# Tuning a nanobody against a Levilactobacillus OB-fold protein

The starting design is a 124-residue nanobody that lays all three CDR loops against the strands of an OB-fold protein from Levilactobacillus.

Target: MSLDDFIGNPERYEGKNIKTSGTVSYIQRESDNNTMDYVVLNNSDDSAATVTEIEVEDMHDNHITEGDNITVEGGGLTQTVKLHGKTLKSDIIVDSVIVN

Starting binder: QVKLEESGGGSVQTGGSLRLTCAASGRTFLVFRMGWFRQAPGKEREFVSGIFWFSGRTGYADSVKGRFTISRDNAKNTVDLQMNSLKPEDTAIYYCAAGTGPGLRDIPGRGGYWGQGTQVTVSS

Modelled complex:
Amino acid sequence: MSLDDFIGNPERYEGKNIKTSGTVSYIQRESDNNTMDYVVLNNSDDSAATVTEIEVEDMHDNHITEGDNITVEGGGLTQTVKLHGKTLKSDIIVDSVIVN
Amino acid sequence: QVKLEESGGGSVQTGGSLRLTCAASGRTFLVFRMGWFRQAPGKEREFVSGIFWFSGRTGYADSVKGRFTISRDNAKNTVDLQMNSLKPEDTAIYYCAAGTGPGLRDIPGRGGYWGQGTQVTVSS
Repeated sequence: MSLDDFIGNPERYEGKNIKTSGTVSYIQRESDNNTMDYVVLNNSDDSAATVTEIEVEDMHDNHITEGDNITVEGGGLTQTVKLHGKTLKSDIIVDSVIVN
Repeated sequence: QVKLEESGGGSVQTGGSLRLTCAASGRTFLVFRMGWFRQAPGKEREFVSGIFWFSGRTGYADSVKGRFTISRDNAKNTVDLQMNSLKPEDTAIYYCAAGTGPGLRDIPGRGGYWGQGTQVTVSS
């Protein structure tokens, strides 16, 4: 599905399987042996974004960095998350990830 | 609110098999991970196995790899744990867990639910 469909309608996809792609614009890496990183995905024109939560092992194993285009599969969630001065209103709790 | 009910516990001899089932009901759209933890007397609760609900990816504690298999049924909102080649050290109360993670080792870490537990006893 397109990232824009999810971002524009996150309540329709709450608790649903989401498979989508976006460009990594920000990563909040955890330094305290946390199990998940917060990763912001932008749509293709950078006009909208969602937060995703990706396991630290998957971040490391796939060498995910800012600027990467990635495909994620997981569950959709509506929530407000404040990251690096931005307020984001949708989230994907990621089950699996691929760098494109 | 999610309710978890475990079944299939009991007593077996070393080398035996048991199959545990956990059924989730209620607001099951909140189930993003499901899995099993266990607690033996005098020990802390430990991760056994879990499944990422949407992708079906699984994880296992090293102590059970090759002997235990987790599977899910999306239509029934259930997970099963097939336990083969059981050893006395597998004796514990087994708890089903469901929640949003973050990962499999901390399924209810951001909020979640536990079952009541089911006893598994493996005699020598």

Every structure and binding outcome here is a computer prediction, not a measurement. Numbering runs sequentially along each chain, with no antibody scheme.

Binder Phe32 and Phe54 cover a glycine-rich patch around target Gly75, while binder Arg33, Arg57 and Arg110 form salt bridges with acidic residues. Each mutant is built on, and compared with, the best design so far.

## 1. Phe32→Tyr and Leu104→Asn

Problem: Say we engineer Phe32→Tyr and Leu104→Asn into the binder. Gain, loss, or no real change?

Solution: A large predicted loss, with no reliable binding pose. In CDR1, Phe32 rests against target Leu77 and Ile93, where an added hydroxyl may fit poorly. CDR3's Leu104 only grazes target Glu55, but either substitution could be responsible.

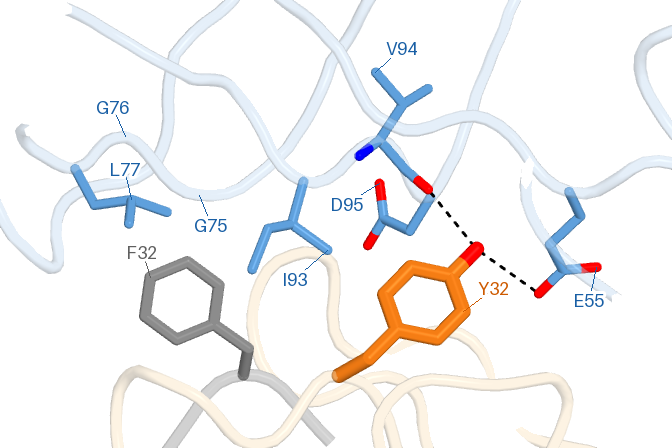
Phe32→Tyr, with the old side chain gray, the new one orange, and target residues including Gly75, Leu77 and Ile93 blue. Only one of the repeated predictions is pictured each time, with dashes for its possible hydrogen bonds; some don't hold up in repeat predictions, and the text doesn't count them.

## 2. Phe54→Asp

Problem: Would Phe54→Asp make predicted binding worse or better?

Solution: Far worse, and no convincing pose emerges. This CDR2 ring covers target Asn17, Gly74, Gly75 and Asp95. Aspartate probably gives up that packing while bringing like charges together.

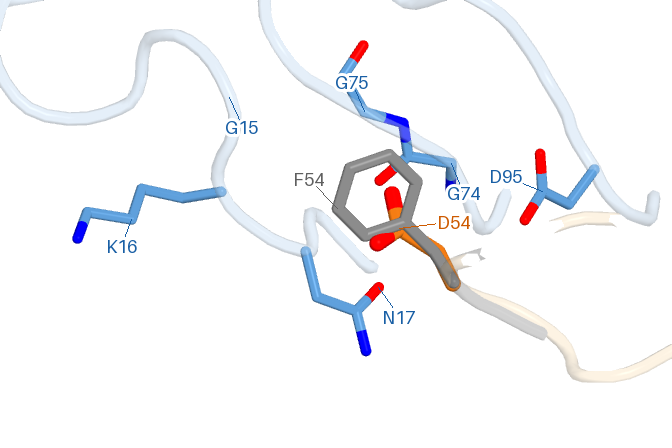
Phe54→Asp laid onto the earlier pose, beside target Asn17, Gly74, Gly75 and Asp95.

## 3. Phe52→Lys

Problem: Is Phe52→Lys likely to reinforce the interaction?

Solution: Yes, the prediction improves. In CDR2, Phe52 lies against target Glu55 and Asp95. Lysine keeps the latter contact and takes over the Glu55 salt bridge from binder Arg57, suggesting that a positive charge suits this acidic spot. Lys52 is carried forward.

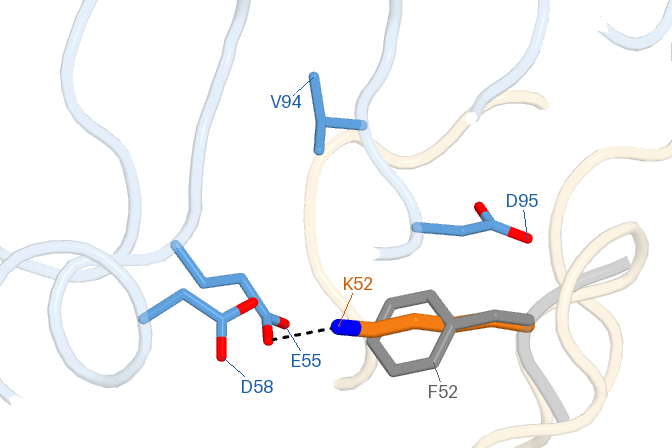
Phe52→Lys beside target Glu55, Asp58 and Asp95.

## 4. Leu104→Arg

Problem: Plainly, does Leu104→Arg help or harm?

Solution: It harms predicted binding badly, leaving the binder's placement uncertain. Leu104 skims target Glu55, so arginine looks like a natural partner, and the contacts do not explain the loss.

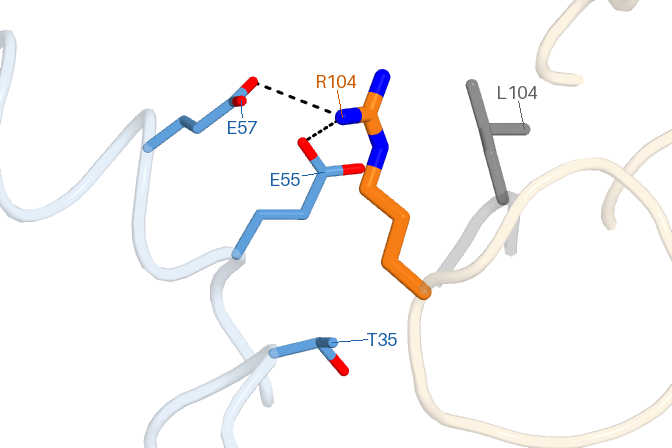
Leu104→Arg with target Thr35, Glu55 and Glu57.

## 5. Thr100→Asn and Pro108→Ser

Problem: Is Thr100→Asn with Pro108→Ser beneficial, detrimental, or neutral?

Solution: Neutral, as modelled. Both CDR3 positions seem peripheral here. Thr100 brushes target Ile93, asparagine also brushes target Leu77, and neither residue at 108 holds a lasting contact. The pair is not kept.

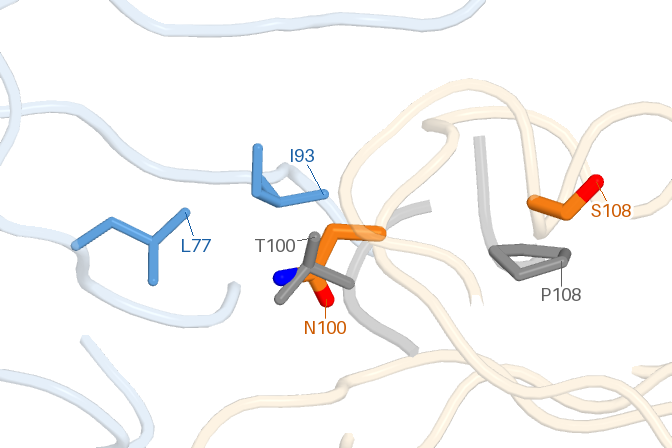
Thr100→Asn and Pro108→Ser with target Leu77 and Ile93.

## 6. Phe32→Tyr and Phe54→His

Problem: Do Phe32→Tyr and Phe54→His weaken the interaction?

Solution: Yes, the computed interaction weakens greatly, with no dependable pose. Both rings around target Gly75 become more polar, which may make them harder to bury. This mutant cannot separate their effects.

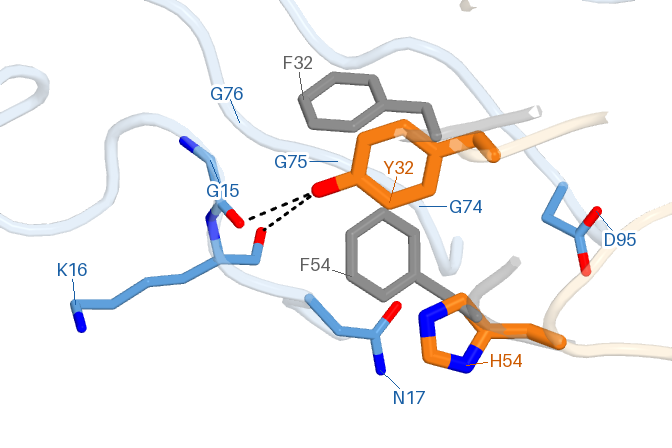
Phe32→Tyr and Phe54→His with target Gly15, Gly75 and Asp95.

## 7. Phe29→Ala

Problem: Suppose we introduce Phe29→Ala. Gain, loss, or no real change?

Solution: A predicted gain. In the best design so far, this CDR1 ring only grazes target Glu14 and Gly15, and alanine keeps a faint touch on the latter. The ring appears dispensable, though no new contact explains the improvement. Ala29 is kept.

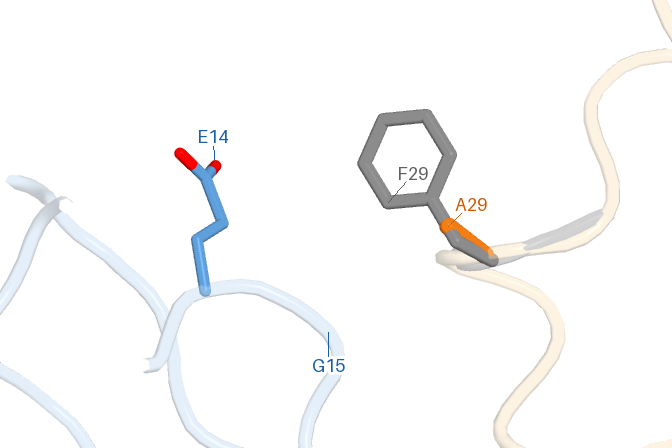
Phe29→Ala beside target Glu14 and Gly15.

## 8. Ile107→Leu and Pro108→Ser

Problem: Hypothetically, would Ile107→Leu and Pro108→Ser make binding worse or better?

Solution: Better, by prediction. Position 107 has no stable contact before or after, and Ser108 just reaches target Thr35. Elsewhere, binder Arg110 gains a hydrogen bond to target Gln79, and binder Arg57 settles against target Ser96. The benefit may be indirect, through the shape of CDR3. Both substitutions are carried forward.

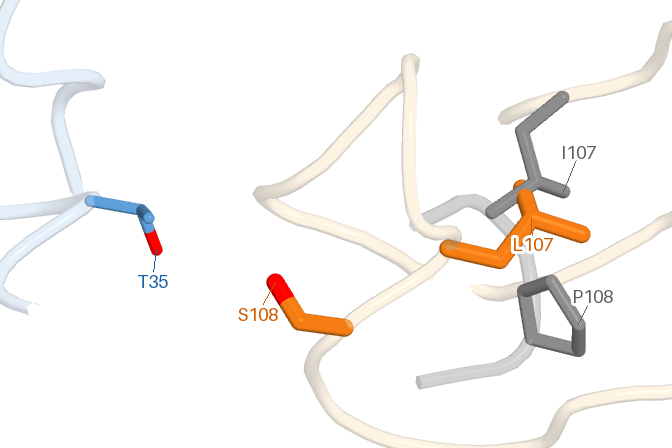
Ile107→Leu and Pro108→Ser with target Thr35, the old binder laid onto the new pose.

## 9. Phe54→Ile

Problem: Is the interaction likely to be reinforced by Phe54→Ile?

Solution: No, it is predicted to be severely undermined. Isoleucine keeps most contacts, including the backbone hydrogen bond to target Asp95, but loses target Lys16. A branched side chain probably covers the glycines less well than a flat ring.

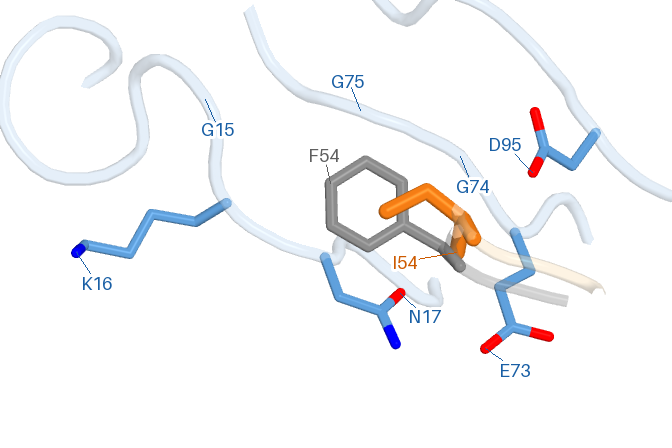
Phe54→Ile with target Lys16, Asn17, Gly74 and Asp95.

## 10. Leu104→Thr and Ser108→Arg

Problem: Do Leu104→Thr and Ser108→Arg help or harm?

Solution: They harm modelled binding. Position 104 still skims target Glu55, while 108 shifts its light touch from target Thr35 to Asn33. Binder Pro102 loses its packing against target Glu53, so the pair may disturb CDR3.

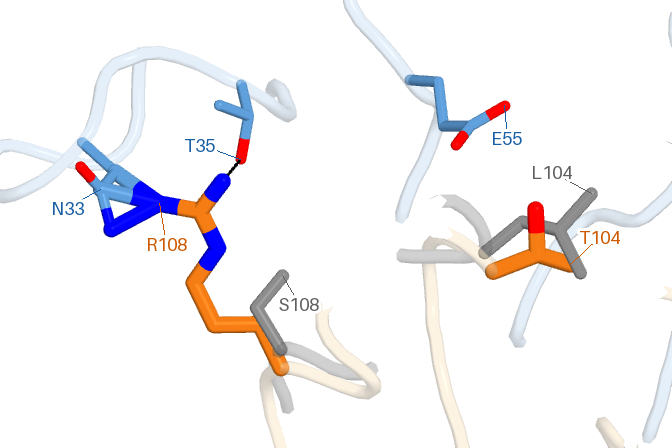
Leu104→Thr and Ser108→Arg with target Asn33, Thr35 and Glu55.

## 11. Phe54→Ile and Arg57→Glu

Problem: Which label fits Phe54→Ile with Arg57→Glu: beneficial, detrimental, or neutral?

Solution: Strongly detrimental in the prediction. Ile54 again loses target Lys16. Glutamate at CDR2 position 57 gives up a salt bridge to target Asp58 and a hydrogen bond to target Asp95's backbone. Repulsion is plausible, but Phe54→Ile alone already causes a large loss.

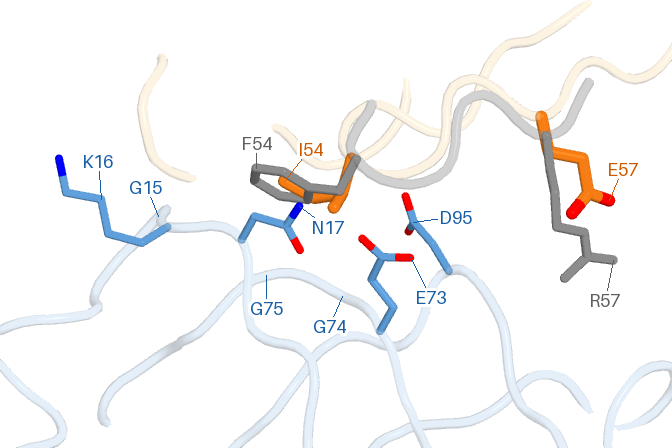
Phe54→Ile and Arg57→Glu with target Lys16, Gly74 and Asp95.

## 12. Phe54→His

Problem: Does Phe54→His alone weaken the interaction?

Solution: Yes, predicted binding falls sharply. Histidine adds hydrogen bonds with target Gly15 and Asn17, yet no longer packs against target Lys16 or Asp95. Polar contacts apparently cannot replace the larger nonpolar ring.

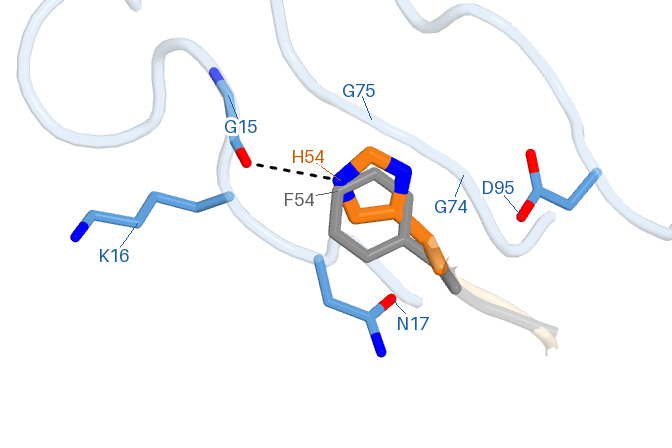
Phe54→His with target Gly15, Lys16, Asn17 and Asp95.

## 13. Phe54→Glu

Problem: Say we build in Phe54→Glu. Gain, loss, or no real change?

Solution: A large computed loss, without a trustworthy pose. Like aspartate, glutamate removes the ring from target Gly74 and Gly75, and it may also repel target Asp95.

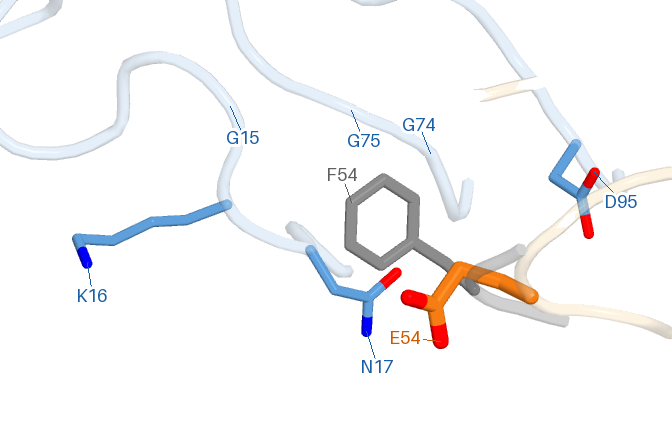
Phe54→Glu with target Gly74, Gly75 and Asp95.

## 14. Ala29→Ser and Gly103→Ser

Problem: Would Ala29→Ser and Gly103→Ser make binding worse or better?

Solution: Neither, as predicted. Ser29 still grazes target Gly15, and in CDR3, Ser103 brushes target Thr35 as well as Glu55. These small side chains seem tolerated, although binder Arg110 loses its hydrogen bond to target Gln79. Neither is kept.

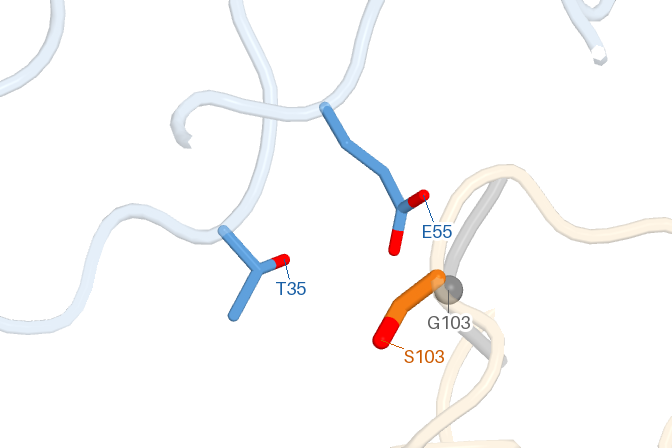
Gly103→Ser with target Thr35 and Glu55.

## 15. Leu30→Met and Gly101→Val

Problem: Are Leu30→Met and Gly101→Val likely to reinforce the interaction?

Solution: No, they are expected to undermine it greatly, and no clear pose remains. CDR1's Leu30 leans on target Leu77, and CDR3's Gly101 lightly touches target Ile93. Methionine may fit less well, or valine may crowd the loop.

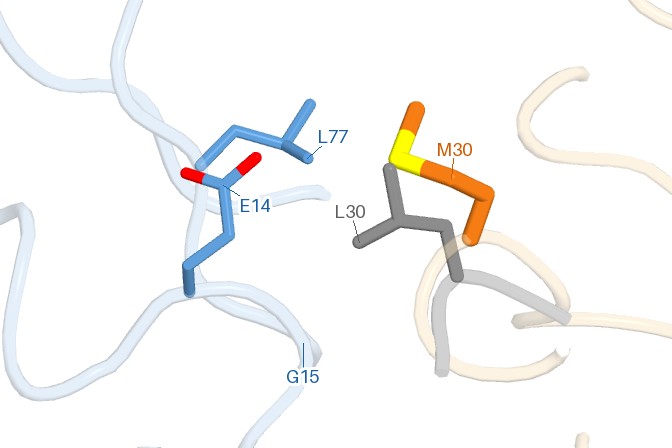
Leu30→Met with target Glu14, Gly15 and Leu77.

## 16. Ala29→Met and Arg110→Ser

Problem: Put simply, do Ala29→Met and Arg110→Ser help or harm?

Solution: They do great harm to predicted binding. Position 29 keeps its faint contact with target Gly15. CDR3's Arg110 forms salt bridges with target Glu53 and Asp91 and also engages target Leu77 and Gln79. Serine loses all of this, making it the likelier cause, though it is not tested alone.

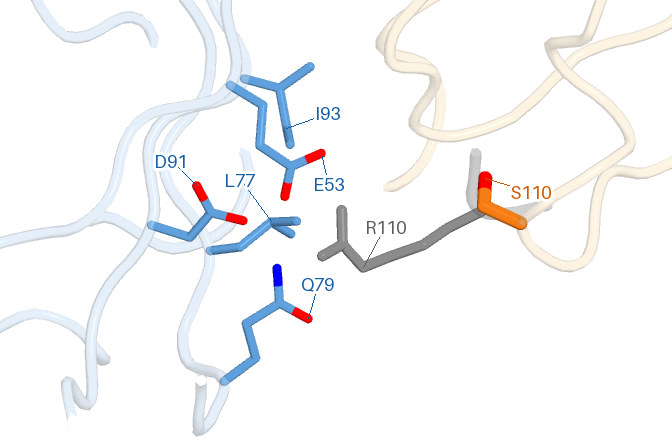
Arg110→Ser with target Glu53, Leu77, Gln79 and Asp91.

## 17. Phe32→Met

Problem: Is Phe32→Met beneficial, detrimental, or neutral?

Solution: Highly detrimental, as computed. Methionine keeps target Gly75, Leu77 and Ile93 but loses Gly15. Binder Leu30, Arg57 and Arg110 also shed contacts, despite a new salt bridge from binder Arg27 to target Glu14. The rigid ring may help seat the wider interface.

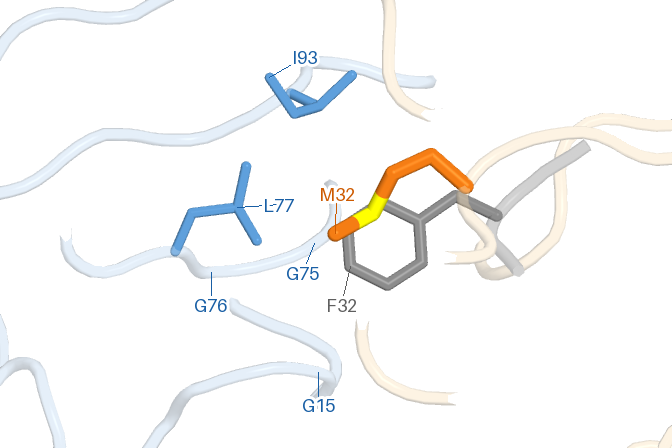
Phe32→Met with target Gly15, Gly75, Leu77 and Ile93.

## 18. Pro102→Ala

Problem: Does Pro102→Ala weaken the interaction?

Solution: Yes, the modelled interaction weakens. This CDR3 proline nestles against target Met36 and Glu53, whereas alanine only just reaches Met36. Proline probably contributes both contact surface and loop stiffness.

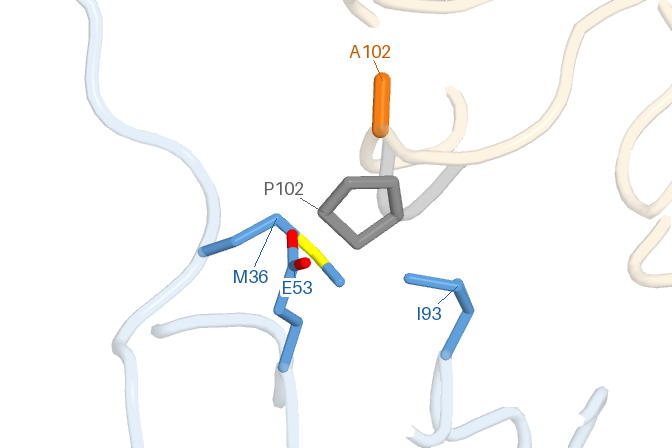
Pro102→Ala with target Met36, Glu53 and Ile93.

## What this target wants

The best design overall carries Phe29→Ala, Phe52→Lys, Ile107→Leu and Pro108→Ser. It is predicted to bind far better than the start, with a confidently modelled interface.

Final binder: QVKLEESGGGSVQTGGSLRLTCAASGRTALVFRMGWFRQAPGKEREFVSGIKWFSGRTGYADSVKGRFTISRDNAKNTVDLQMNSLKPEDTAIYYCAAGTGPGLRDLSGRGGYWGQGTQVTVSS

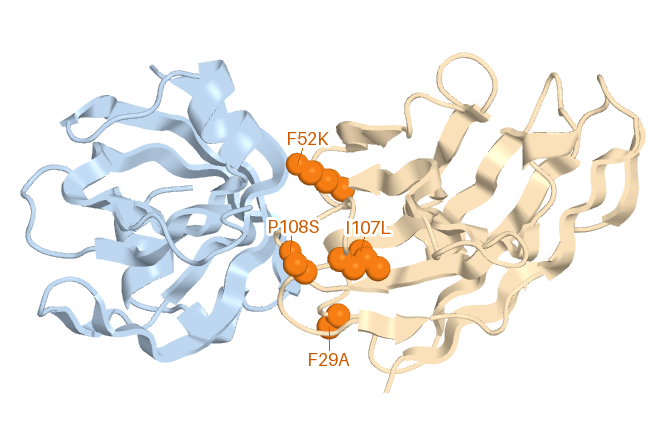
The final complex, with the target pale blue, the binder pale orange and the substituted side chains as orange spheres.

The predictions favor phenylalanine at binder positions 32 and 54, over the target's glycine-rich patch, supported by packing from Leu30 and Pro102. They also favor positive charges facing the acids: binder Lys52 with target Glu55, binder Arg57 with target Asp58, and binder Arg110 with target Glu53 and Asp91. Binder Arg33 and Ser55 hold target Asp95, though neither is varied here. A small side chain suffices at binder position 29, and Leu107 with Ser108 is favored as a pair.

The predictions argue against replacing either central phenylalanine, even with another hydrophobic residue, and against trimming Pro102 or, probably, Arg110. Positive charge also needs careful placement: lysine at 52 improves predicted binding, while arginine at 104, near the same target glutamate, sharply reduces it.